Antibody Fv design against a YHS domain-containing protein

The target is a YHS domain-containing protein from Armatimonadota, possibly a single domain of it: MQLADYTNDKGEIVCPVMGTIIKDKSKAVGTYDFEGKRYYFCCGGCPELFEADPAKYSDGKALEPETKTDEHDH

The starting Fv, with its heavy chain (HC) and light chain (LC) each numbered sequentially, is: VH: QVKLVESGGGVVQPGRSLRLSCEASGFSVSGKTMHWVRQAPGKGLEWVAVIQGSHDNEYYADSVKGRFTISRDNSKNTVFMQMDSLRAEDTAVYYCHRLDLTRYDAFDYWGQGTLVTVSS VL: DIQMTQSPSTLSASVGDRVTITCRASQFIYFFLAWYQQKPGKAPKLLIYKAINLASGVPSRFSGSGSETHFTLTISSLQPDDVATYYCQEHFSTARTFGQGTKVEIK

This is the structural model for those sequences.
């Protein structure tokens, strides 16, 4: 059975780590298959973050980072 | 417990080939993103190649594209780099590198490096 | 490819001085920046990940700041053990570009 692409509620392919819309799958910076879905990434560092904890990112609700990059969140 | 050991370096003439190995212990290379980084004598660090954890997607520095090939053999728990058409400017210590980043931790693993010397 | 420009190339300071090294990316890299320390004959060692986070086992005198395109590594009180070359590395692109390095010396 072919894996379904991971998408947002609008059916757009999004990076599960950053939330960035990936308009063209061929330009994704890597892929990862998890629990029957294929995930696509927007940047070179996103696959490594996802690999470390796929369950954390897989539902799109633990995005990195959402607002300010200068916040010192742990 | 995590250890990376590079091997396969040596002295070769320009135009020849070498195959580097990076044997891992303490974790499985399967499903893990792995990098090669090199450093020419007396120079800075240069990223060379990556093999990503799923689907073995490979990316290369422009300076090595078409000449170097990164690969993985899960049964040997080893990452390789086939280096063809070697040039003098490829002379460097080659490191195998893994960086395991989580929200709260980072685990930084480097091998000891293996020296490649390309000279006539 | 992303260009990473470190400054200064060489820095000479006294024990106890506050030392600042900067790294500028040629494009927006968000928080995807790491800092490494390298002593002669050794593999690099991670100091800072995701721009601001101190790696385990790294002395608290090291800190990272910045985001987007401008990043700073600070040593609050330079110690003899801190004599080394320091590199930034972007983790945003697949190329994972390093800066040119900053050599820190004790005068």
């Amino acid at each position: 059975m072919q894996l379904a692409d991971y998408t947002n509620d609008k059916g757009e392919i999004v990076c599960p780590v950053m939330g960035t819309i990936i308009k063209d799958k061929s330009k994704a910076v890597g892929t990862y298959d998890f629990e029957g879905k294929r995930y696509y990434f927007c940047c070179g560092g996103c696959p490594e973050l996802f690999e470390a904890d796929p369950a954390k990112y897989s539902d799109g609700k633990a995005l990195e980072p959402e607002t300010k990059t200068d916040e010192h969140d742990h | 417990q995590v250890k990376l050991v590079e091997s396969g370096g040596g002295v070769v003439q320009p135009g020849r080939s070498l195959r580097l190995s990076c044997e891992a212990s303490g974790f499985s290379v399967s499903g893990k993103t792995m990098h090669w980084v090199r450093q020419a004598p007396g120079k800075g660090l240069e990223w060379v190649a990556v093999i990503q954890g799923s689907h073995d997607n490979e990316y290369y520095a422009d300076s090595v594209k078409g000449r170097f090939t990164i690969s993985r053999d899960n049964s040997k728990n080893t990452v390789f780099m086939q280096m063809d058409s070697l040039r003098a400017e490829d002379t460097a210590v080659y490191y195998c590198h893994r960086l395991d980043l989580t929200r709260y931790d980072a685990f930084d693993y480097w091998g000891q490096g293996t020296l490649v010397t390309v000279s006539s | 490819d992303i260009q990473m420009t470190q400054s200064p190339s060489t820095l000479s300071a006294s024990v106890g001085d506050r030392v600042t090294i900067t790294c500028r990316a040629s494009q927006f890299i968000y928080f995807f920046l790491a800092w490494y320390q390298q002593k002669p004959g050794k593999a690099p060692k991670l100091l800072i990940y995701k721009a601001i986070n101190l790696a385990s086992g790294v002395p608290s005198r090291f800190s990272g700041s910045g985001s987007e395109t401008h990043f700073t590594l600070t040593i609050s009180s330079l110690q003899p053990d801190d004599v080394a070359t320091y590199y930034c590395q972007e983790h945003f692109s697949t190329a994972r570009t390093f800066g040119q390095g900053t050599k820190v010396e004790i005068k």

All structures and binding outcomes described here are computational predictions, and none comes from an assay.

Round 1 applies LC Y30E/F32W to the starting design, which serves as the first reference. In silico, the pair should not alter affinity for the target. LC Phe32 lies against target Met18, Cys43 and Gly45, and the larger tryptophan extends this contact to Cys46 and Leu49. However, glutamate at LC 30 gives up most of the tyrosine's packing on target Met18, and HC His55 loses its hydrogen bond to target Thr31. Gains and losses may cancel, and neither change is kept.

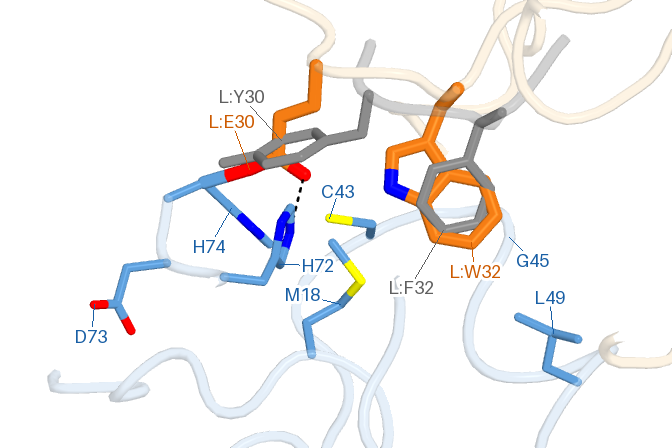
LC Y30E/F32W near target Met18, Cys43, Gly45 and Leu49, with old side chains gray, new ones orange and target residues blue. Only one of the repeated predictions is pictured each time, with dashes for its possible hydrogen bonds; the text counts only contacts that most of the models share.

Round 2 tests HC T33K/S54L. Computationally, this binder compares very unfavorably with the reference. HC Thr33 packs against target Glu48 and hydrogen-bonds to Glu51, both in a helix, while HC Ser54 rests on target Tyr32. Lysine might seem a good partner for the glutamates, but the variant has no reliable docked arrangement. One or both longer side chains may not fit, and the pair is dropped.

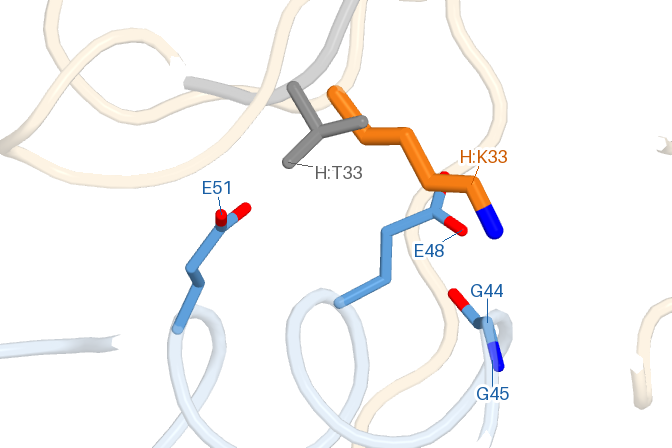
HC T33K, laid onto the reference pose, beside target Gly44, Gly45, Glu48 and Glu51.

Round 3 tests LC F31V/S93T. Versus the reference, this variant is probably the weaker binder. LC Phe31 spans target Met18, Glu64 and Pro65, whereas LC Ser93 only grazes target Gly44. The variant cannot be placed with confidence. Loss of the aromatic ring's reach is a plausible cause, although the changes are not tested separately.

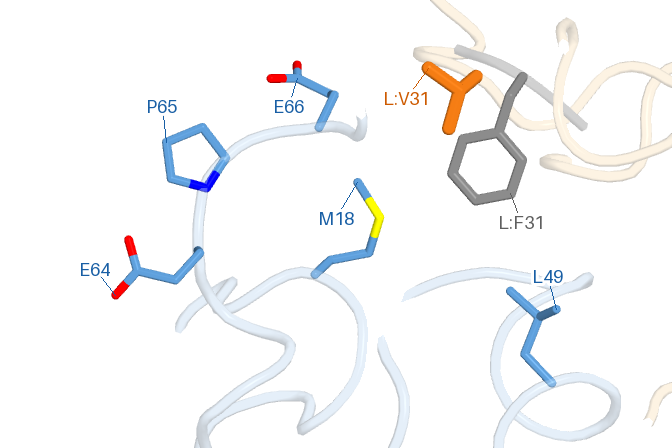
LC F31V near target Met18, Glu64 and Pro65.

Round 4 combines HC L99F with LC F92L/T94R. The combination is predicted to be a large loss for binding. LC Phe92 covers target Cys43 and forms a main-chain hydrogen bond with Gly44. HC Leu99 lightly touches target Glu48, and LC Thr94 brushes target Val29 and Gly44. No dependable pose emerges, perhaps because a ring is removed from a close contact while bulk is added nearby. The reference stands.

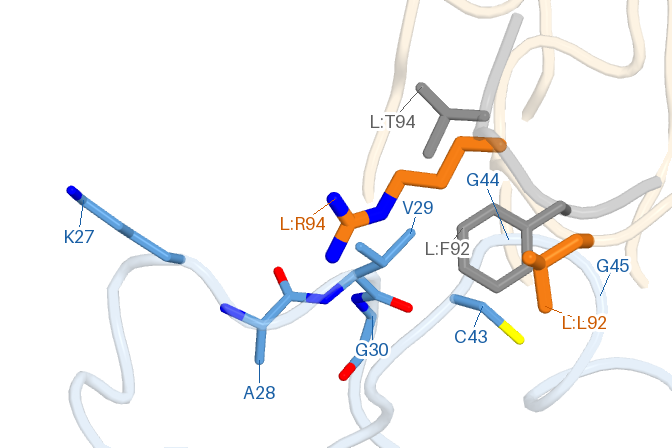
LC F92L/T94R, laid onto the reference pose, near target Val29, Cys43, Gly44 and Gly45.

Round 5 pairs HC Y59D with LC I52V. In silico, affinity should stay about the same. HC Tyr59 only skims target Ala28, Val29 and Gly30, and aspartate makes no lasting contact in its place. LC 52 stays clear of the target with either side chain. HC Ser54 and Asn57 gain hydrogen bonds to the target Thr31 backbone, but without net benefit, so the changes are set aside.

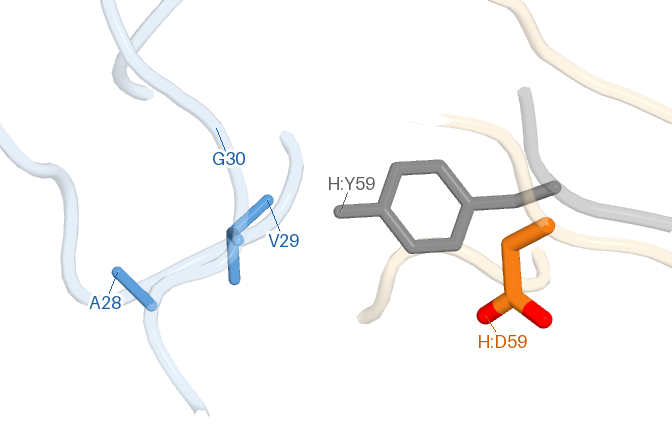
HC Y59D beside target Ala28, Val29 and Gly30.

Round 6 tests LC F92L/R96E. Computationally, the variant binds far less favorably than the reference. LC Arg96 donates a hydrogen bond to the backbone of target Gly44 and forms a salt bridge with Glu48. Glutamate can do neither and would bring negative charge toward Glu48. With the LC Phe92 ring also gone from target Cys43, the model finds no convincing complex.

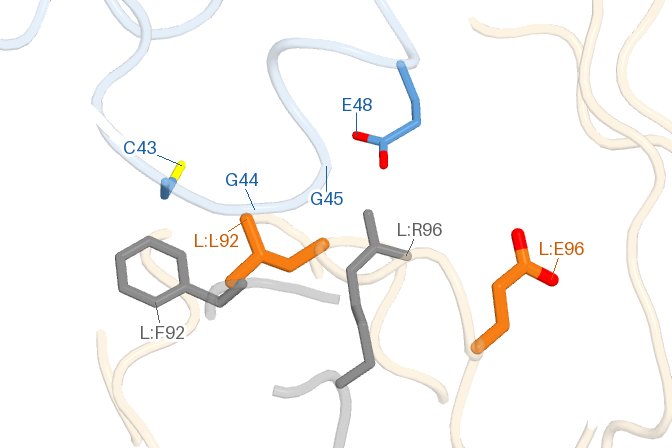
LC F92L/R96E near target Cys43, Gly44, Gly45 and Glu48.

Round 7 makes the single change LC R96D. Versus the reference, this is probably the weaker binder. The arginine's hydrogen bond and salt bridge disappear, and the aspartate sits close to the like charge of target Glu48. A new salt bridge between HC Arg98 and target Glu51 does not compensate. Because the change stands alone, it shows directly that the model prefers arginine to aspartate here.

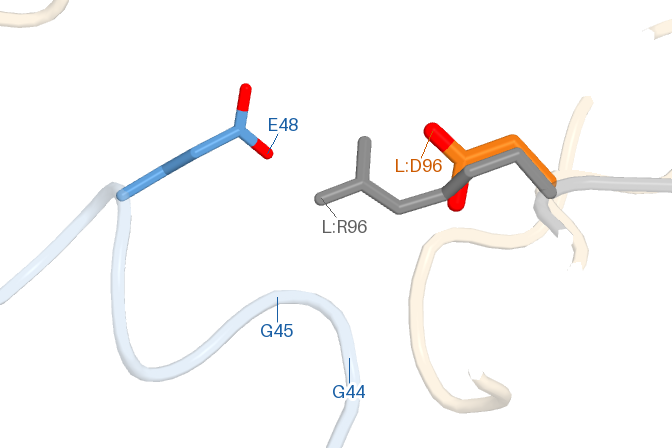
LC R96D beside target Gly44, Gly45 and Glu48.

Round 8 combines HC Y59H/R103V with LC S93D. The set is predicted to be binding-neutral. HC His59 packs on target Val29 and hydrogen-bonds to its backbone, improving on the tyrosine's glancing contact. At HC 103, a faint contact with target Lys56 gives way to packing on Asp53, while LC 93 still just reaches target Gly44. These positions appear tolerant, but the added contacts bring no advantage and the reference is unchanged.

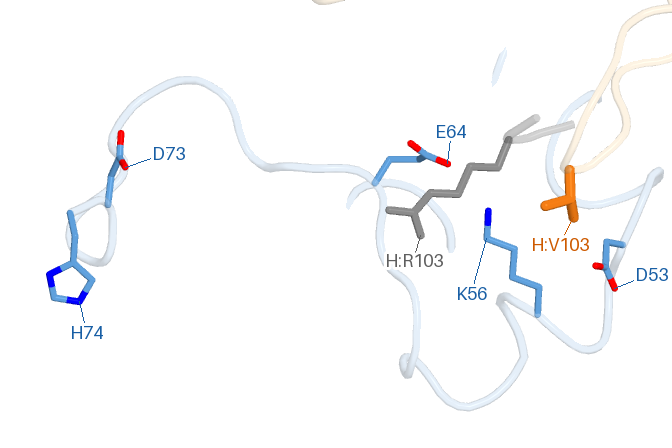
HC R103V near target Asp53 and Lys56.

Round 9 tests LC F32R alone. In silico, it should sharply lower affinity. The phenylalanine occupies a largely nonpolar patch formed by target Met18, Cys43 and Gly45, and with arginine there is no trustworthy pose. Burying a charge against this surface is likely to be costly. Tryptophan was tolerated here in round 1, which suggests that the problem is polarity or shape more than size.

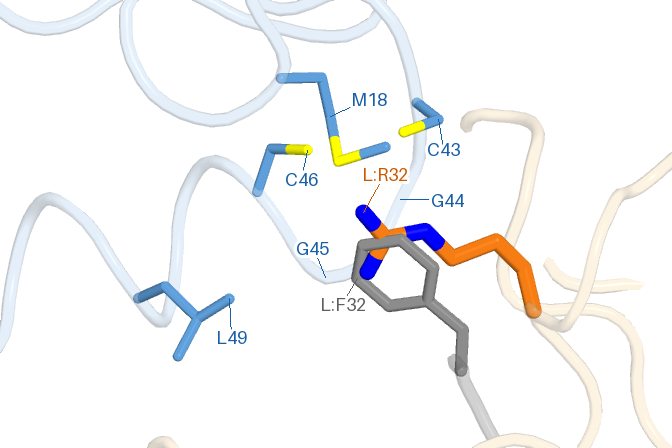
LC F32R near target Met18, Cys43, Gly45, Cys46 and Leu49.

Round 10 combines HC H55W/Y59V with LC R96Q. Computationally, this binder compares unfavorably with the reference. HC His55 packs against and hydrogen-bonds to target Thr31, Asp33 and Arg38, but tryptophan retains only the packing on Arg38. HC Val59 makes no persistent contact. LC Gln96 preserves the hydrogen bond to target Gly44 but cannot form the salt bridge with Glu48. The lost polar interactions may explain the decline, though no single change can be blamed.

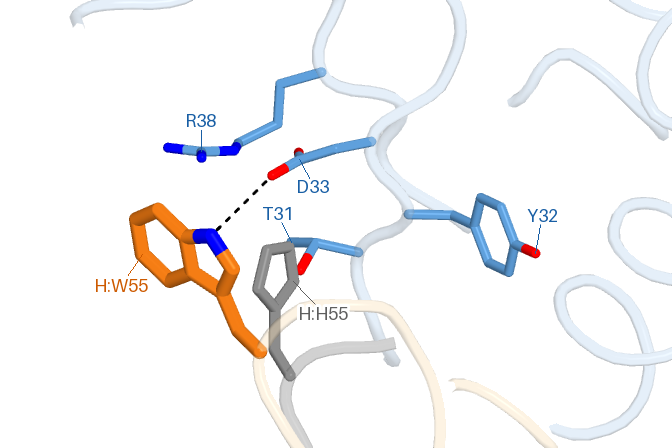
HC H55W beside target Thr31, Tyr32, Asp33 and Arg38.

Round 11 tests HC G31N/H55R. Versus the reference, the variant is probably the stronger binder. HC Gly31 barely reaches target Glu51, whereas asparagine supplies a side chain that packs on target Tyr32. HC Arg55 gives up the histidine's hydrogen bonds and lies against target Arg38, a like-charge pairing that does not obviously help. Nearby, HC Ser54 gains a main-chain hydrogen bond with target Thr31, HC Asn57 packs on target Gly30, and HC Gln52 bonds to the target Gly44 backbone. The benefit may come from better seating of this whole HC loop. Both changes enter the reference.

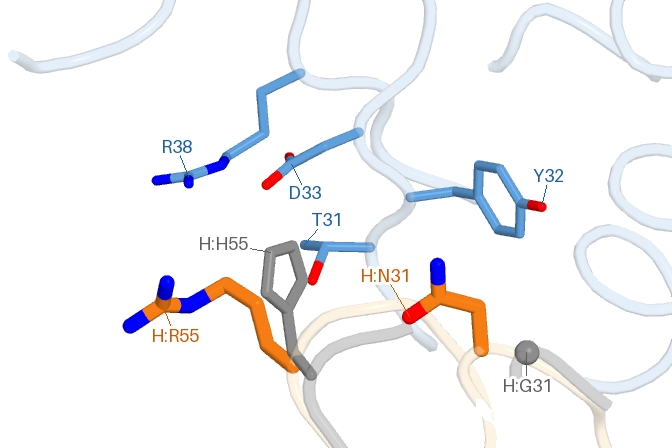
HC G31N/H55R near target Thr31, Tyr32, Asp33 and Arg38.

Round 12 combines HC S54L/D100Y with LC R96H. Together they are predicted to be a large loss for binding. HC Ser54 now fits closely against the target strand, packing on Tyr32 and bonding to the backbones of Thr31 and Asp33. HC Asp100 only brushes target Ala52, and histidine at LC 96 is shorter than arginine and mostly uncharged. The variant has no credible pose. This echoes round 2, which also contained HC S54L, but neither round isolates it. All three changes are discarded.

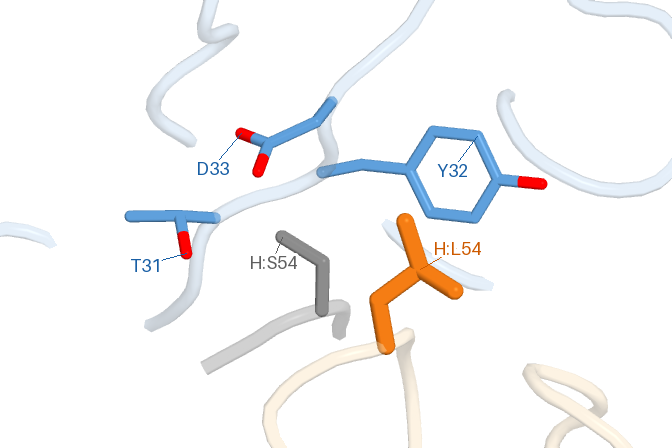
HC S54L beside target Thr31, Tyr32 and Asp33.

Round 13 tests HC S54T/L101Y. In silico, the pair should raise affinity. Threonine keeps a hydroxyl group and the hydrogen bond to the target Asp33 backbone, and its packing covers both Tyr32 and Asp33, although the main-chain bond to Thr31 is lost. HC Leu101 contacts target Leu49, while tyrosine lies across Glu48 as well. HC Arg98 also gains a salt bridge with target Glu51. Either substitution could contribute by filling space, and both are carried forward.

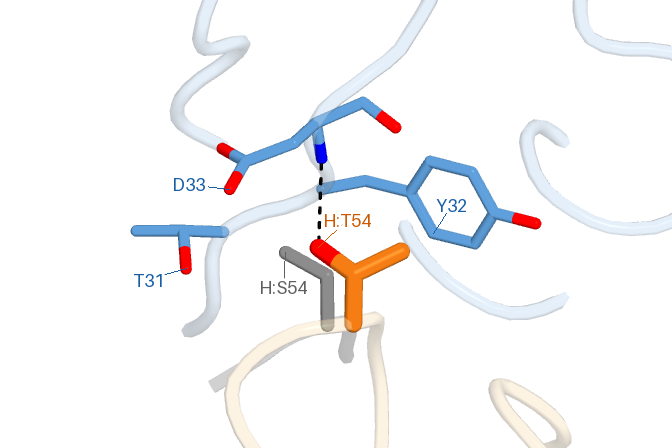
HC S54T beside target Thr31, Tyr32 and Asp33.

Round 14 makes the single change HC N57D. Computationally, the variant binds more favorably than the reference. Like asparagine, aspartate packs on target Gly30 and hydrogen-bonds to the backbone and side chain of Thr31. The differences lie next door, where HC Arg55 gains a hydrogen bond to target Thr31 and HC Tyr59 gains one to the target Ala28 backbone. The carboxylate may be a better acceptor in the same space, and it may help position HC Arg55. The change joins the reference.

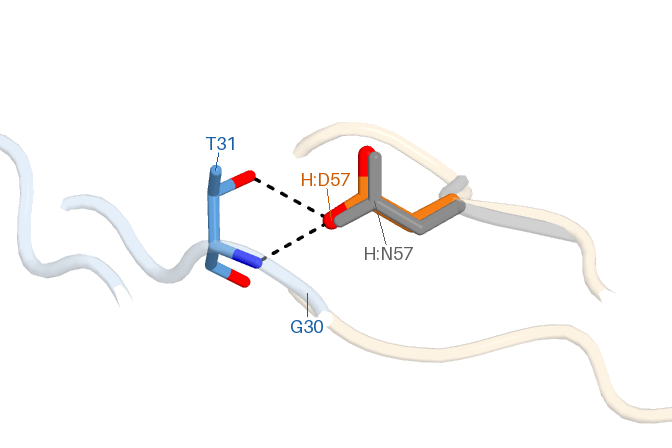
HC N57D beside target Gly30 and Thr31.

Round 15 tests HC T54E/D57Y. Versus the reference, this variant is probably the weaker binder. HC Glu54 still bonds to the target backbone but brings its negative charge close to target Asp33. HC Tyr57 spreads over target Val29, Gly30 and Thr31 while losing the aspartate's hydrogen bonds. HC Arg55 trades its contacts with target Thr31 and Arg38 for a salt bridge with Asp33. The extra packing seems not to repay the repulsion and lost bonds, and the pair is rejected.

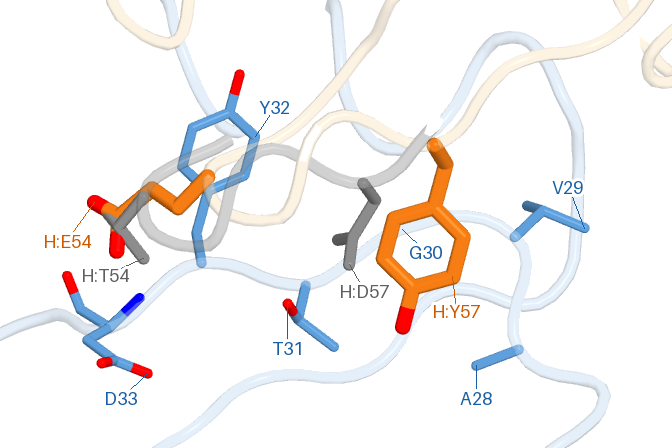
HC T54E/D57Y along target residues Ala28 to Asp33.

Round 16 tests LC Y30E alone. The change is predicted to be binding-neutral. Glutamate packs on target Met18 as tyrosine does, presumably through its methylene groups. This contact apparently does not need an aromatic ring, but with nothing gained, tyrosine stays.

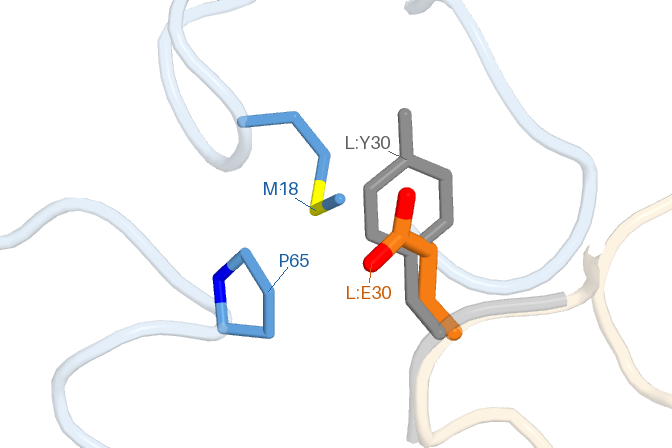
LC Y30E near target Met18 and Pro65.

Round 17 combines HC E58R/Y104Q with LC F32W. In silico, the set should raise affinity. Neither HC position makes steady contact with the target before or after. LC Phe32 by now touches target Met18, Cys43, Gly45, Cys46 and Leu49, and tryptophan covers the same residues, while HC Arg98 loses its salt bridge with target Glu51. The contacts do not explain the improvement. The larger ring may fill the patch better, or the HC changes may act indirectly. All three are kept.

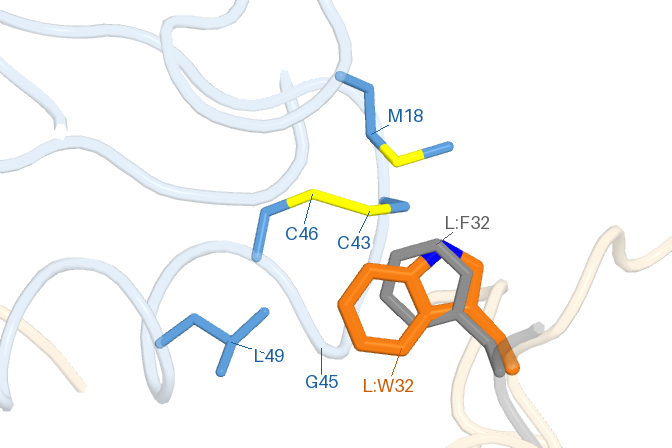
LC F32W against target Met18, Cys43, Gly45, Cys46 and Leu49.

The best design overall is that of round 17, carrying HC G31N/S54T/H55R/N57D/E58R/L101Y/Y104Q and LC F32W. Its interface is modelled with confidence, and it is predicted to bind far better than the starting Fv.

Its sequence is: VH: QVKLVESGGGVVQPGRSLRLSCEASGFSVSNKTMHWVRQAPGKGLEWVAVIQGTRDDRYYADSVKGRFTISRDNSKNTVFMQMDSLRAEDTAVYYCHRLDYTRQDAFDYWGQGTLVTVSS VL: DIQMTQSPSTLSASVGDRVTITCRASQFIYFWLAWYQQKPGKAPKLLIYKAINLASGVPSRFSGSGSETHFTLTISSLQPDDVATYYCQEHFSTARTFGQGTKVEIK

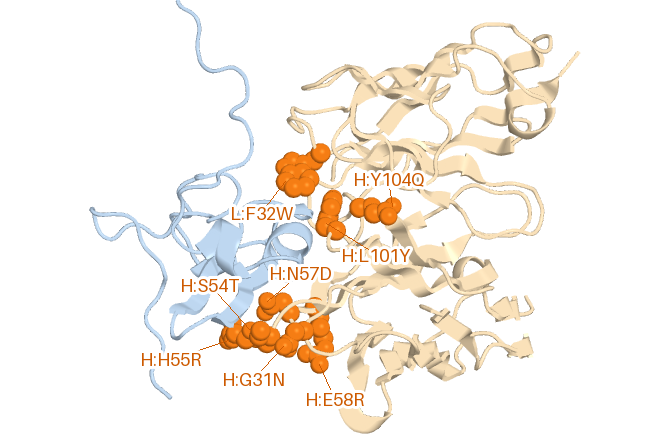
The final complex, with the target pale blue, the binder pale orange and side chains that differ from the start shown as orange spheres.

The predictions favor aromatic cover for the target surface around Met18, Cys43 and Gly45. Tryptophan or phenylalanine suits LC 32, flanked by phenylalanines at LC 31 and 92, while LC 30 is more permissive. The backbone of target Gly44 and Gly45 takes hydrogen bonds from the main chain of LC His91 and Phe92 and from LC Arg96. Every variant replacing that arginine fares worse, although its salt bridge with target Glu48 is absent from the final model. On the target helix, HC Thr33 and His35 supply hydrogen bonds to Glu51 and Glu48 respectively, and HC Tyr101 covers Glu48 and Leu49. LC Lys50 pairs with target Glu64.

Along the target strand from Val29 to Asp33, the predictions favor compact polar side chains: asparagine at HC 31, threonine at HC 54 and aspartate at HC 57, with arginine accommodated at HC 55. They argue against arginine at LC 32 and against an acid at LC 96, facing target Glu48. Less certainly, since these changes come only in combination, they disfavor longer side chains at HC 33 and 54, tyrosine in place of the hydrogen-bonding HC Asp57, and loss of the rings at LC 31 and 92.